Biochemist: A lone tryptophan stands out at the site on our target, an ATP-dependent protease from Gammaproteobacteria.

The target sequence is: MNDEKLVDIALFPIPECAVFPGTVFPLHVFEPRYRTMVKHCLDNNLPLAVCHTEKLLHEHQPEQDIREALQSNQDTYKPYAVFGAGHCKLVDTTTDGRLLINVLIEKRYEWVEEVQTLPFMIAKCRLYKDKPMSENEHEEASQLQDKILHRLMALSGGDPSINDRLASSEWVDMPVEEFSFKLFSVIRMNGDVQQAILEMQSPRDRLKVSLDTLNQIKQSP

The starting minibinder, 65 residues long, is: MTEREIFDALLLYANIYYYFGGAERAREVMRELLREARALAETDPEMRAILERFRVQYGDKLDER

Predicted complex (target, then binder):
């Protein structure tokens, strides 16, 4: 009997949020459904995914409140099939019932099949892995990492404390795959760009698009 | 600058500012970008929506830092 490595993961759809392994995503959870989901994840050590969503706006109902449609009909907003996920840590519970949590994003996953949609979404997911890198691709990725670090120093106006930190072994010696993800602790792009990068299975490709995007940032004199 | 270019730059510099604990250059760039965005928002509803979204995400940190 062959066993696919499927993991049950609770899915938290959050438009514009594509999250990367090695990063921490803070959340303020106030809706009853999602408070129930988070408590379930904490109680059962179940991973929670933060999922960017695709807007599926219906032509015949353009005036409806998109927020209301998202809450009442998941067919209007669908989570992308690739997402970051990890385990929740409770930071605080406020007197008005909000949960303050950190999601420690550990790995990428791909949606495989539905487990449930109510009271909150759970799916069976598989690890979403990179393809093996050739020696040439690894060298290219290393060069892109160095270029990205220098670009960040330039964008930061030569601030000595930033330069010192970005030039430290923490960043310079980081393995290229890890760097291609943890970069997103430092930078943020619009959600569709981050989602496209998240879905790439080559660290070299992620770094190339990341650098190209950073090079497009314009600053007024 | 277009609305998209302003938003992309604001998003980047706000996150750099947050990550490094208040980088002065990033703050100055954000101030300039916000001034331009506010001018456009007087006649552009899409820019107004973008500014409101940015304010909700980052406004408290910008005002305090």
């Amino acid at each position: 009997m062959n066993d696919e490595k499927l993991v049950d993961i609770a899915l938290f759809p959050i438009p514009e949020c594509a999250v990367f392994p090695g990063t921490v995503f803070p959340l303020h959870v106030f809706e009853p459904r999602y408070r129930t989901m988070v408590k379930h994840c904490l109680d059962n050590n179940l991973p929670l995914a933060v999922c960017h969503t695709e807007k599926l706006l219906h032509e015949h109902q353009p005036e409806q409140d998109i927020r209301e449609a998202l809450q009442s009909n998941q067919d209007t907003y669908k989570p992308y099939a690739v997402f970051g996920a990890g385990h929740c840590k409770l930071v605080d519970t406020t007197t008005d019932g909000r949960l303050l949590i950190n999601v420690l994003i550990e790995k990428r996953y791909e949606w495989v099949e539905e487990v449930q949609t109510l009271p909150f979404m759970i799916a069976k997911c598989r690890l979403y892995k990179d393809k093996p890198m050739s020696e040439n691709e690894h060298e290219e990725a290393s060069q892109l990492q160095d270029k990205i670090l220098h670009r960040l120093m330039a964008l930061s106006g030569g601030d000595p404390s930033i330069n010192d930190r970005l030039a430290s072994s923490e960043w310079v010696d980081m393995p290229v795959e890890e760097f291609s993800f943890k970069l997103f602790s430092v930078i943020r792009m619009n959600g569709d760009v981050q989602q496209a990068i998240l879905e790439m299975q080559s660290p070299r490709d992620r770094l190339k698009v990341s650098l190209d995007t950073l090079n497009q940032i314009k600053q007024s004199p | 600058m277009t609305e998209r270019e302003i938003f992309d730059a604001l998003l980047l510099y706000a996150n750099i500012y947050y990550y490094f604990g208040g980088a002065e250059r990033a703050r100055e760039v954000m101030r300039e970008l916000l001034r331009e965005a506010r001018a456009l928002a007087e006649t552009d509803p899409e820019m107004r929506a973008i500014l409101e979204r940015f304010r909700v995400q980052y406004g408290d940190k910008l005002d305090e830092r």

How do they meet?

Structural biologist: That tryptophan, W171, lies against Y19 of the binder's first helix, which supplies most of the starting contacts. Every structure and binding effect here comes from prediction, with no laboratory measurement behind it.

Biochemist: Would you expect N15Y with A23L to help this binder engage the target?

Structural biologist: No, they should hinder it greatly. In helix 1, N15 hydrogen-bonds to the backbone of target S185 and V186, while A23, in the following loop, rests on target I162. The mutant has no reliable placement. Either larger side chain could crowd the interface.

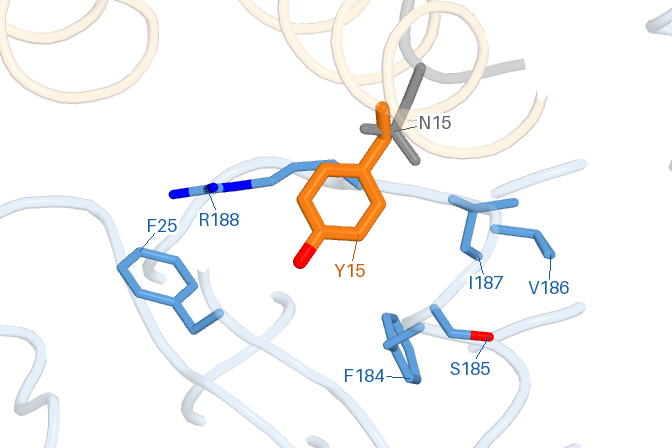
N15Y, with the old side chain gray, the new one orange, and target residues including S185, V186 and R188 blue. The close-ups each come from a single predicted structure, whose polar contacts are dashed; some don't hold up in repeat predictions, and the text doesn't count them.

Biochemist: Would R25F disrupt binding?

Structural biologist: Yes, predicted binding is severely disrupted. R25, in helix 2, lies against target S156 and G157, and with phenylalanine no convincing complex emerges. A rigid, nonpolar ring may suit this polar edge poorly.

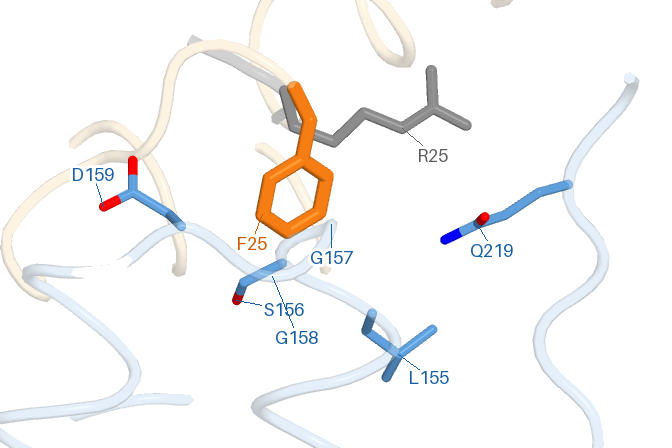
R25F, overlaid on the parent's pose, near target S156, G157 and D159.

Biochemist: Tell me plainly whether F7R helps or harms binding.

Structural biologist: It helps, by prediction, and this mutant becomes the parent. F7, in helix 1, has no stable target contact. Arginine just grazes target N190, and binder M1 gains contact with target K218. A polar residue may suit this position better, though such light contacts explain little.

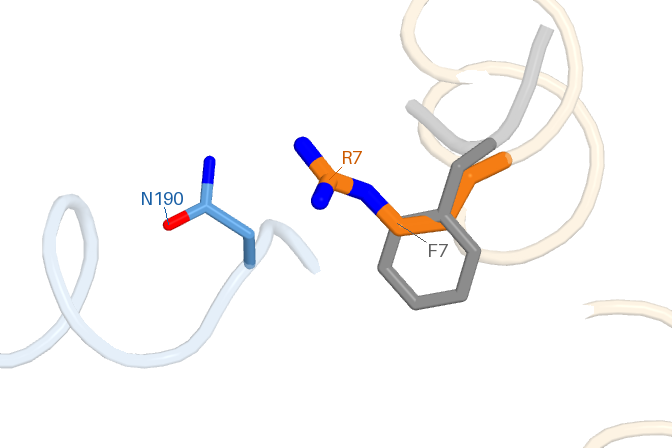
F7R beside target N190.

Biochemist: Should Y13H with V29M improve engagement?

Structural biologist: No, expect it to suffer badly. Y13, in helix 1, presses against target L155 and hydrogen-bonds to its backbone, whereas V29, in helix 2, only brushes target S220. The mutant's placement is uncertain. Histidine may be too short to keep that bond, but the methionine could also contribute.

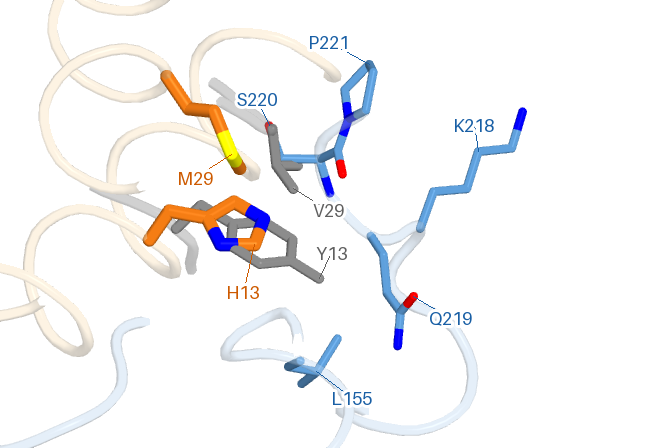
Y13H and V29M with target L155, Q219 and S220.

Biochemist: Would A9W disturb binding?

Structural biologist: Yes, modelled binding is far worse. A9, in helix 1, scarcely reaches target I217 and K218. Tryptophan contacts target L155, I217, Q219 and S220 and hydrogen-bonds to the K218 backbone, but the binder shifts. Its L12 and I16 gain contacts, while its M1 and E5 lose their packing against target K218, and its Y13 against target L155. The ring seems to make room for itself at the expense of the original fit.

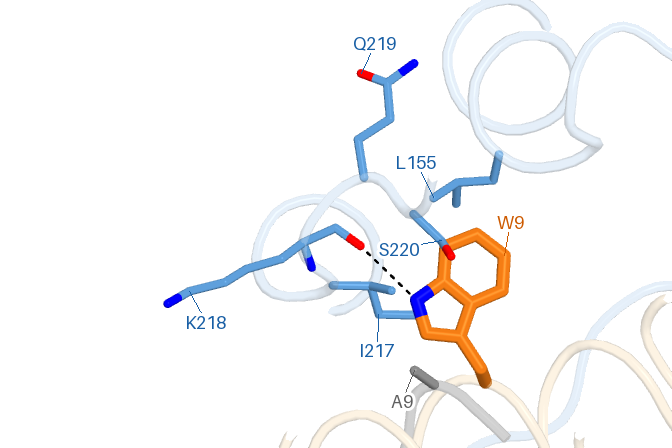
A9W among target L155, I217, K218, Q219 and S220.

Biochemist: Do Y19H and F20A together help or harm?

Structural biologist: They harm predicted binding greatly. Both sit at the end of helix 1. Y19 hydrogen-bonds to target R165 and leans on W171, S185 and V186, while F20 nestles among target I162, R165, L166 and V186. The mutant finds no dependable pose, probably because smaller side chains leave this largely hydrophobic patch uncovered. Their separate effects are unknown.

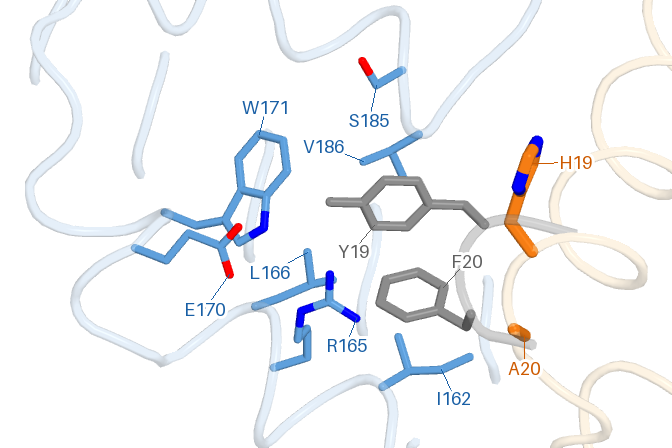
Y19H and F20A, overlaid on the parent's pose, with target I162, R165, W171 and V186.

Biochemist: Would you expect L12G to help?

Structural biologist: No, it should hinder engagement severely. L12, midway along helix 1, meets target I187, L214 and I217. With glycine, the binder cannot be placed reliably. Glycine offers those hydrophobic residues no side chain and may loosen the helix too.

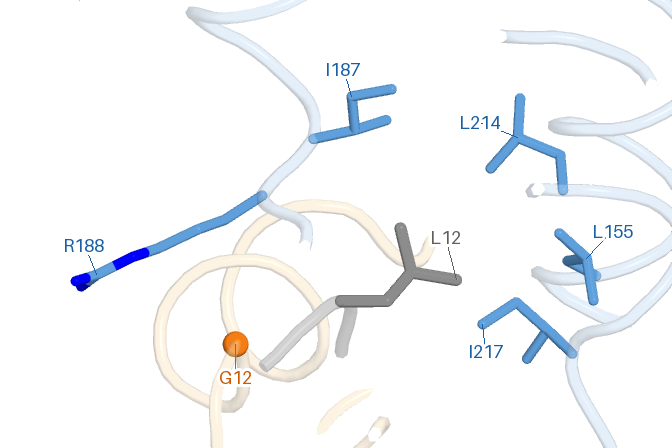
L12G, overlaid on the parent's pose, facing target I187, L214 and I217.

Biochemist: Would E32N disrupt binding?

Structural biologist: Yes, computed binding weakens. E32, in helix 2, hydrogen-bonds to target S220, while asparagine makes no lasting contact. The shorter, neutral side chain may lack the reach or the charge this position favors.

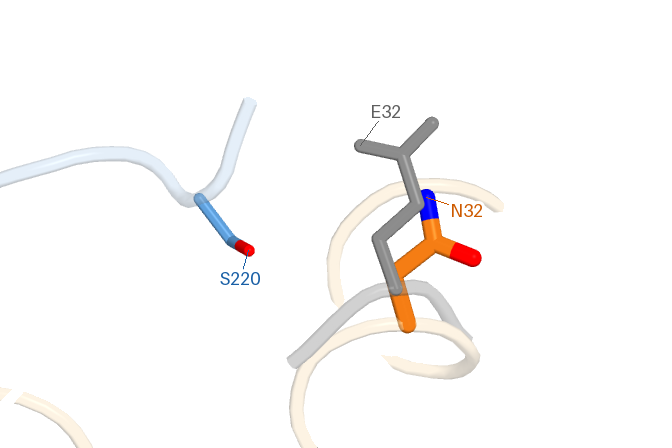
E32N near target S220.

Biochemist: Plainly, do N15V and F20R help or harm?

Structural biologist: They harm, and the predicted loss is large. No clear bound arrangement remains. Valine's side chain cannot reproduce N15's hydrogen bonds to the backbone of target S185 and V186, and arginine brings a positive charge to F20's place beside target I162, L166 and the already positive R165. Either could be responsible.

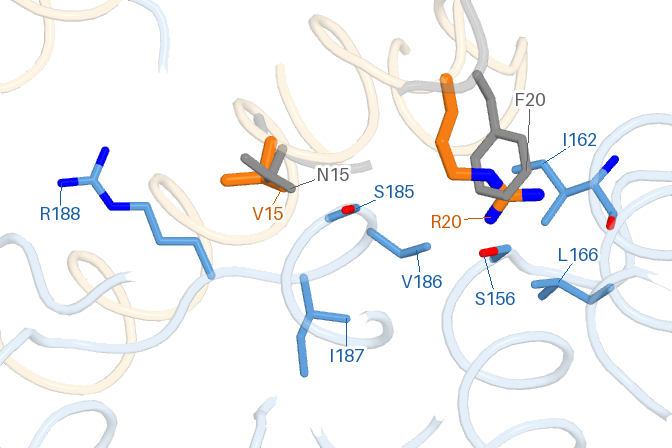
N15V and F20R, overlaid on the parent's pose, with target I162, L166, S185 and V186.

Biochemist: Is A23E likely to help engagement?

Structural biologist: No, it should be much poorer. The binder's loop alanine sits against target I162, and glutamate leaves the pose unresolved. The earlier mutant containing leucine here also fares badly, so space may be tight, and a charge beside isoleucine could add to the cost.

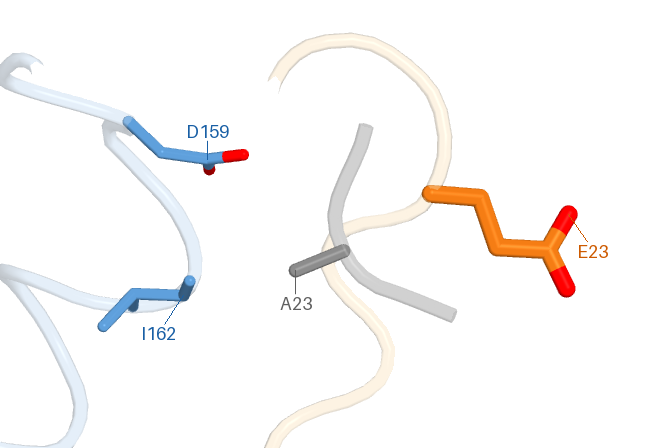
A23E beside target D159 and I162.

Biochemist: Would E24P disrupt binding?

Structural biologist: No, it enhances predicted binding and joins F7R in the parent. Glutamate and proline both merely skim target D159, so the contacts offer no explanation. Proline often suits the start of a helix, here helix 2, and it also removes a negative charge near that aspartate. Either effect might help.

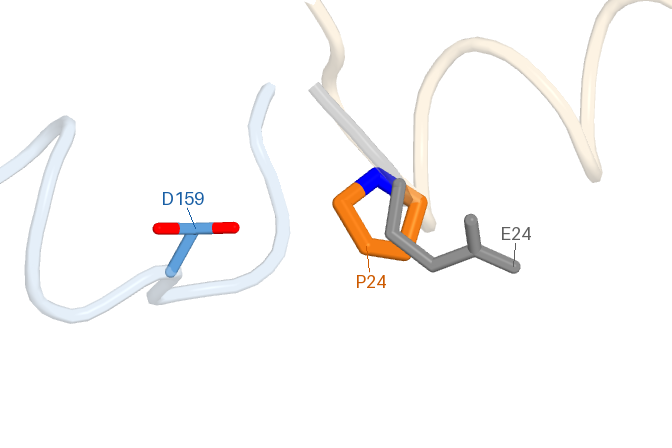
E24P near target D159.

Biochemist: Tell me whether M1L helps or harms.

Structural biologist: It harms modelled binding. At the binder's N-terminus, methionine contacts target K218 and P221, whereas leucine keeps only K218. Binder L12 also loses target L214. Methionine's longer, flexible chain may span this end of the site better.

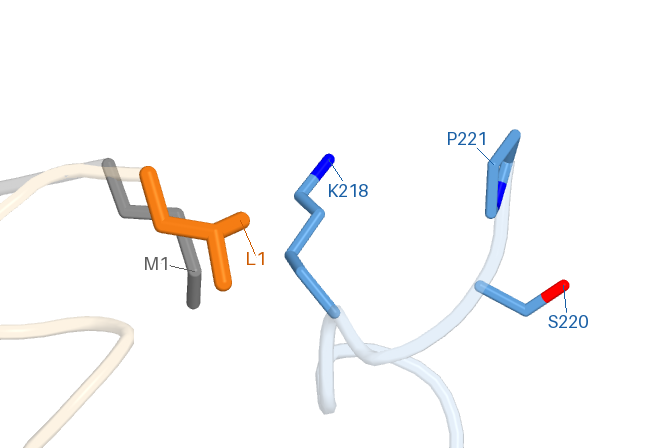
M1L with target K218, S220 and P221.

Biochemist: Would you expect R53H to aid engagement?

Structural biologist: No, it should hinder it greatly. Neither side chain at this helix 3 position holds a steady target contact, yet the binder moves. Its N15 gains a hydrogen bond to the backbone of target I187, while its Y13 loses both bonding and packing with target Q219. The local contacts do not explain the shift.

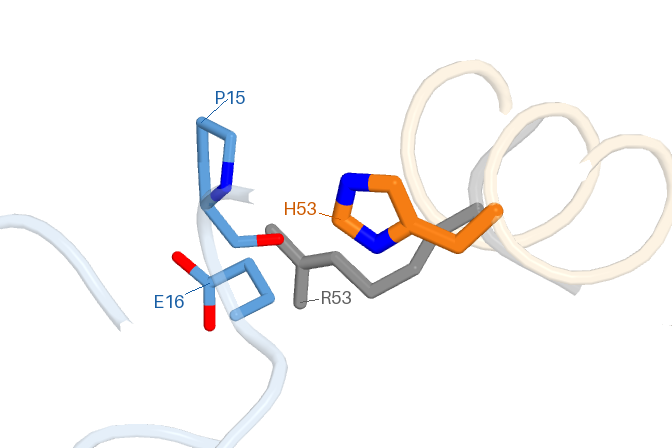
R53H, with the parent overlaid on the new pose, near target P15 and E16.

Biochemist: Would F20L with R25E disrupt binding?

Structural biologist: Yes, severely in the prediction, which settles on no trustworthy pose. Leucine may fill less of F20's space among target I162, R165, L166 and V186. In this parent, R25 contacts target S156 and G157 and hydrogen-bonds to Q219, and glutamate shortens it and reverses its charge. The blame cannot be divided.

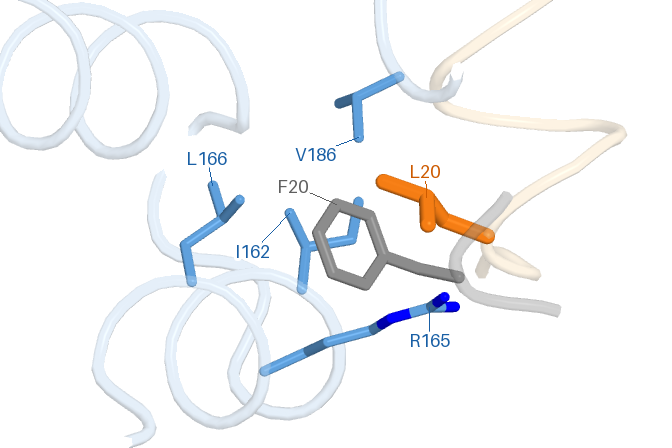
F20L among target I162, R165, L166 and V186.

Biochemist: Does E32Q help or harm?

Structural biologist: It harms predicted binding. E32 only grazes target S220 in this parent, and glutamine has no persistent contact. Binder L11 gains target M189, but binder Y19 loses its hydrogen bond and packing with target R165. Since glutamine keeps glutamate's length and both amides do worse, the negative charge may be what matters.

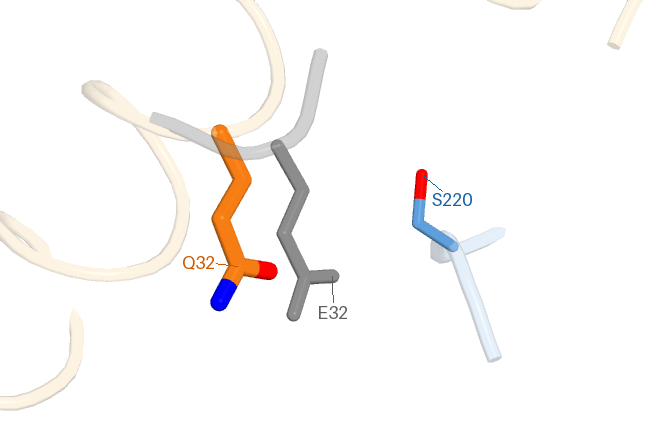
E32Q near target S220.

Biochemist: Would you expect L10F with R53N to help?

Structural biologist: Yes, they should, and both enter the parent. Position 10, in helix 1, makes no steady contact either way. Unlike arginine, N53 hydrogen-bonds to the backbone of target P15 and rests on C17. Binder L11 gains target M189, and binder N15 and E46 gain hydrogen bonds to target R188 and N190, respectively. Meanwhile, binder M1 and L12 lose target K218 and L214, and binder Y13 loses its bond to target Q219. Asparagine may help anchor helix 3, but neither replacement appears alone, so neither gets sole credit.

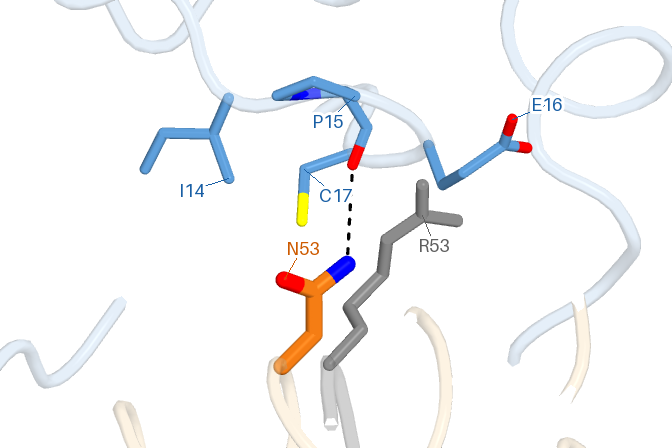
R53N, with the previous parent overlaid on the new pose, beside target I14, P15, E16 and C17.

Biochemist: Would V29Q disrupt binding?

Structural biologist: Yes, binding is expected to weaken. V29, in helix 2, now sits against target S220, while glutamine only brushes S220 and L155. Binder L12 gains target L155, but hydrogen bonds disappear between binder N15 and target R188, and between binder R25's backbone and target D159. A compact, nonpolar side chain seems to fit better.

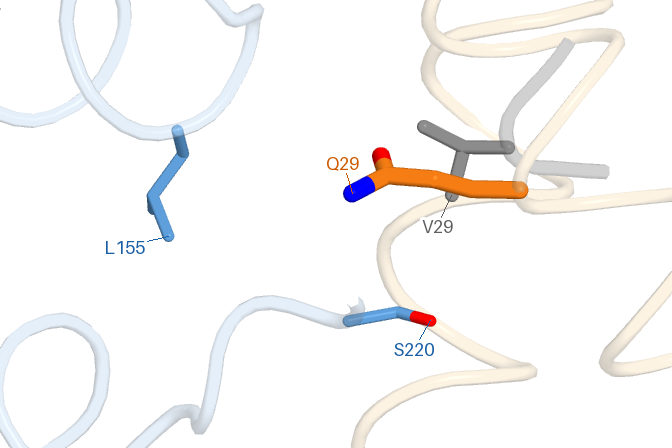
V29Q with target L155 and S220.

Biochemist: Tell me plainly whether L12D with P24Y helps or harms.

Structural biologist: The pair harms predicted binding greatly, leaving no credible pose. Aspartate puts a charge where L12 meets target I187 and I217, which is probably costly, given the glycine result. Tyrosine replaces a proline that hardly reaches target D159 but may steady helix 2, so it could share the blame.

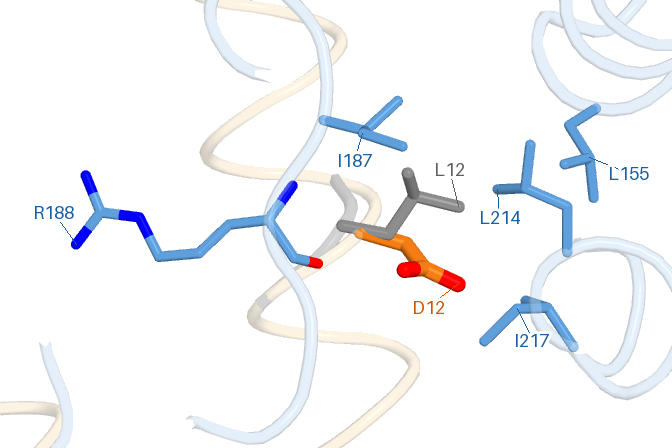
L12D, overlaid on the parent's pose, facing target I187, L214 and I217.

Biochemist: Which design ranks best overall?

Structural biologist: The one carrying F7R, L10F, E24P and R53N. Its predicted binding is far better than the start's, and its interface is modelled with confidence.

Its sequence is: MTEREIRDAFLLYANIYYYFGGAPRAREVMRELLREARALAETDPEMRAILENFRVQYGDKLDER

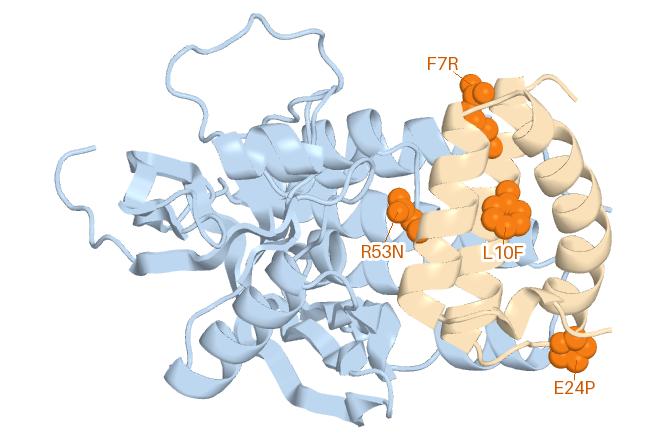
The whole final complex, with the target pale blue, the binder pale orange and side chains that differ from the start as orange spheres.

Biochemist: So what does this target want from a binder?

Structural biologist: The predictions favor a first helix that combines hydrophobic packing with hydrogen bonds to the target's backbone. That means leucine at 12 against target I187 and I217, tyrosine at 13 reaching target L155, and asparagine at 15 bonding along target S185 to I187. Large aromatics at 19 and 20 cover the target patch around I162, W171 and V186. Of these positions, only 12 is varied alone, so the others are less certain.

Around that core, they favor a small residue at 23, proline at 24, arginine at 7 and 25, valine at 29, glutamate at 32 and methionine at 1. In the best design, binder E5 forms a salt bridge with target K218, and helix 3 widens the interface, with N53 at target P15 and C17, F54 on target R188, and V56 to Y58 along the target strand bearing F25, P26 and H28.

They disfavor bulk at binder position 9, glycine or probably a charge at 12, glutamate at 23, phenylalanine at 25, neutral amides at 32 and histidine at 53. As A9W suggests, added contacts can leave predicted binding worse when they displace the existing fit.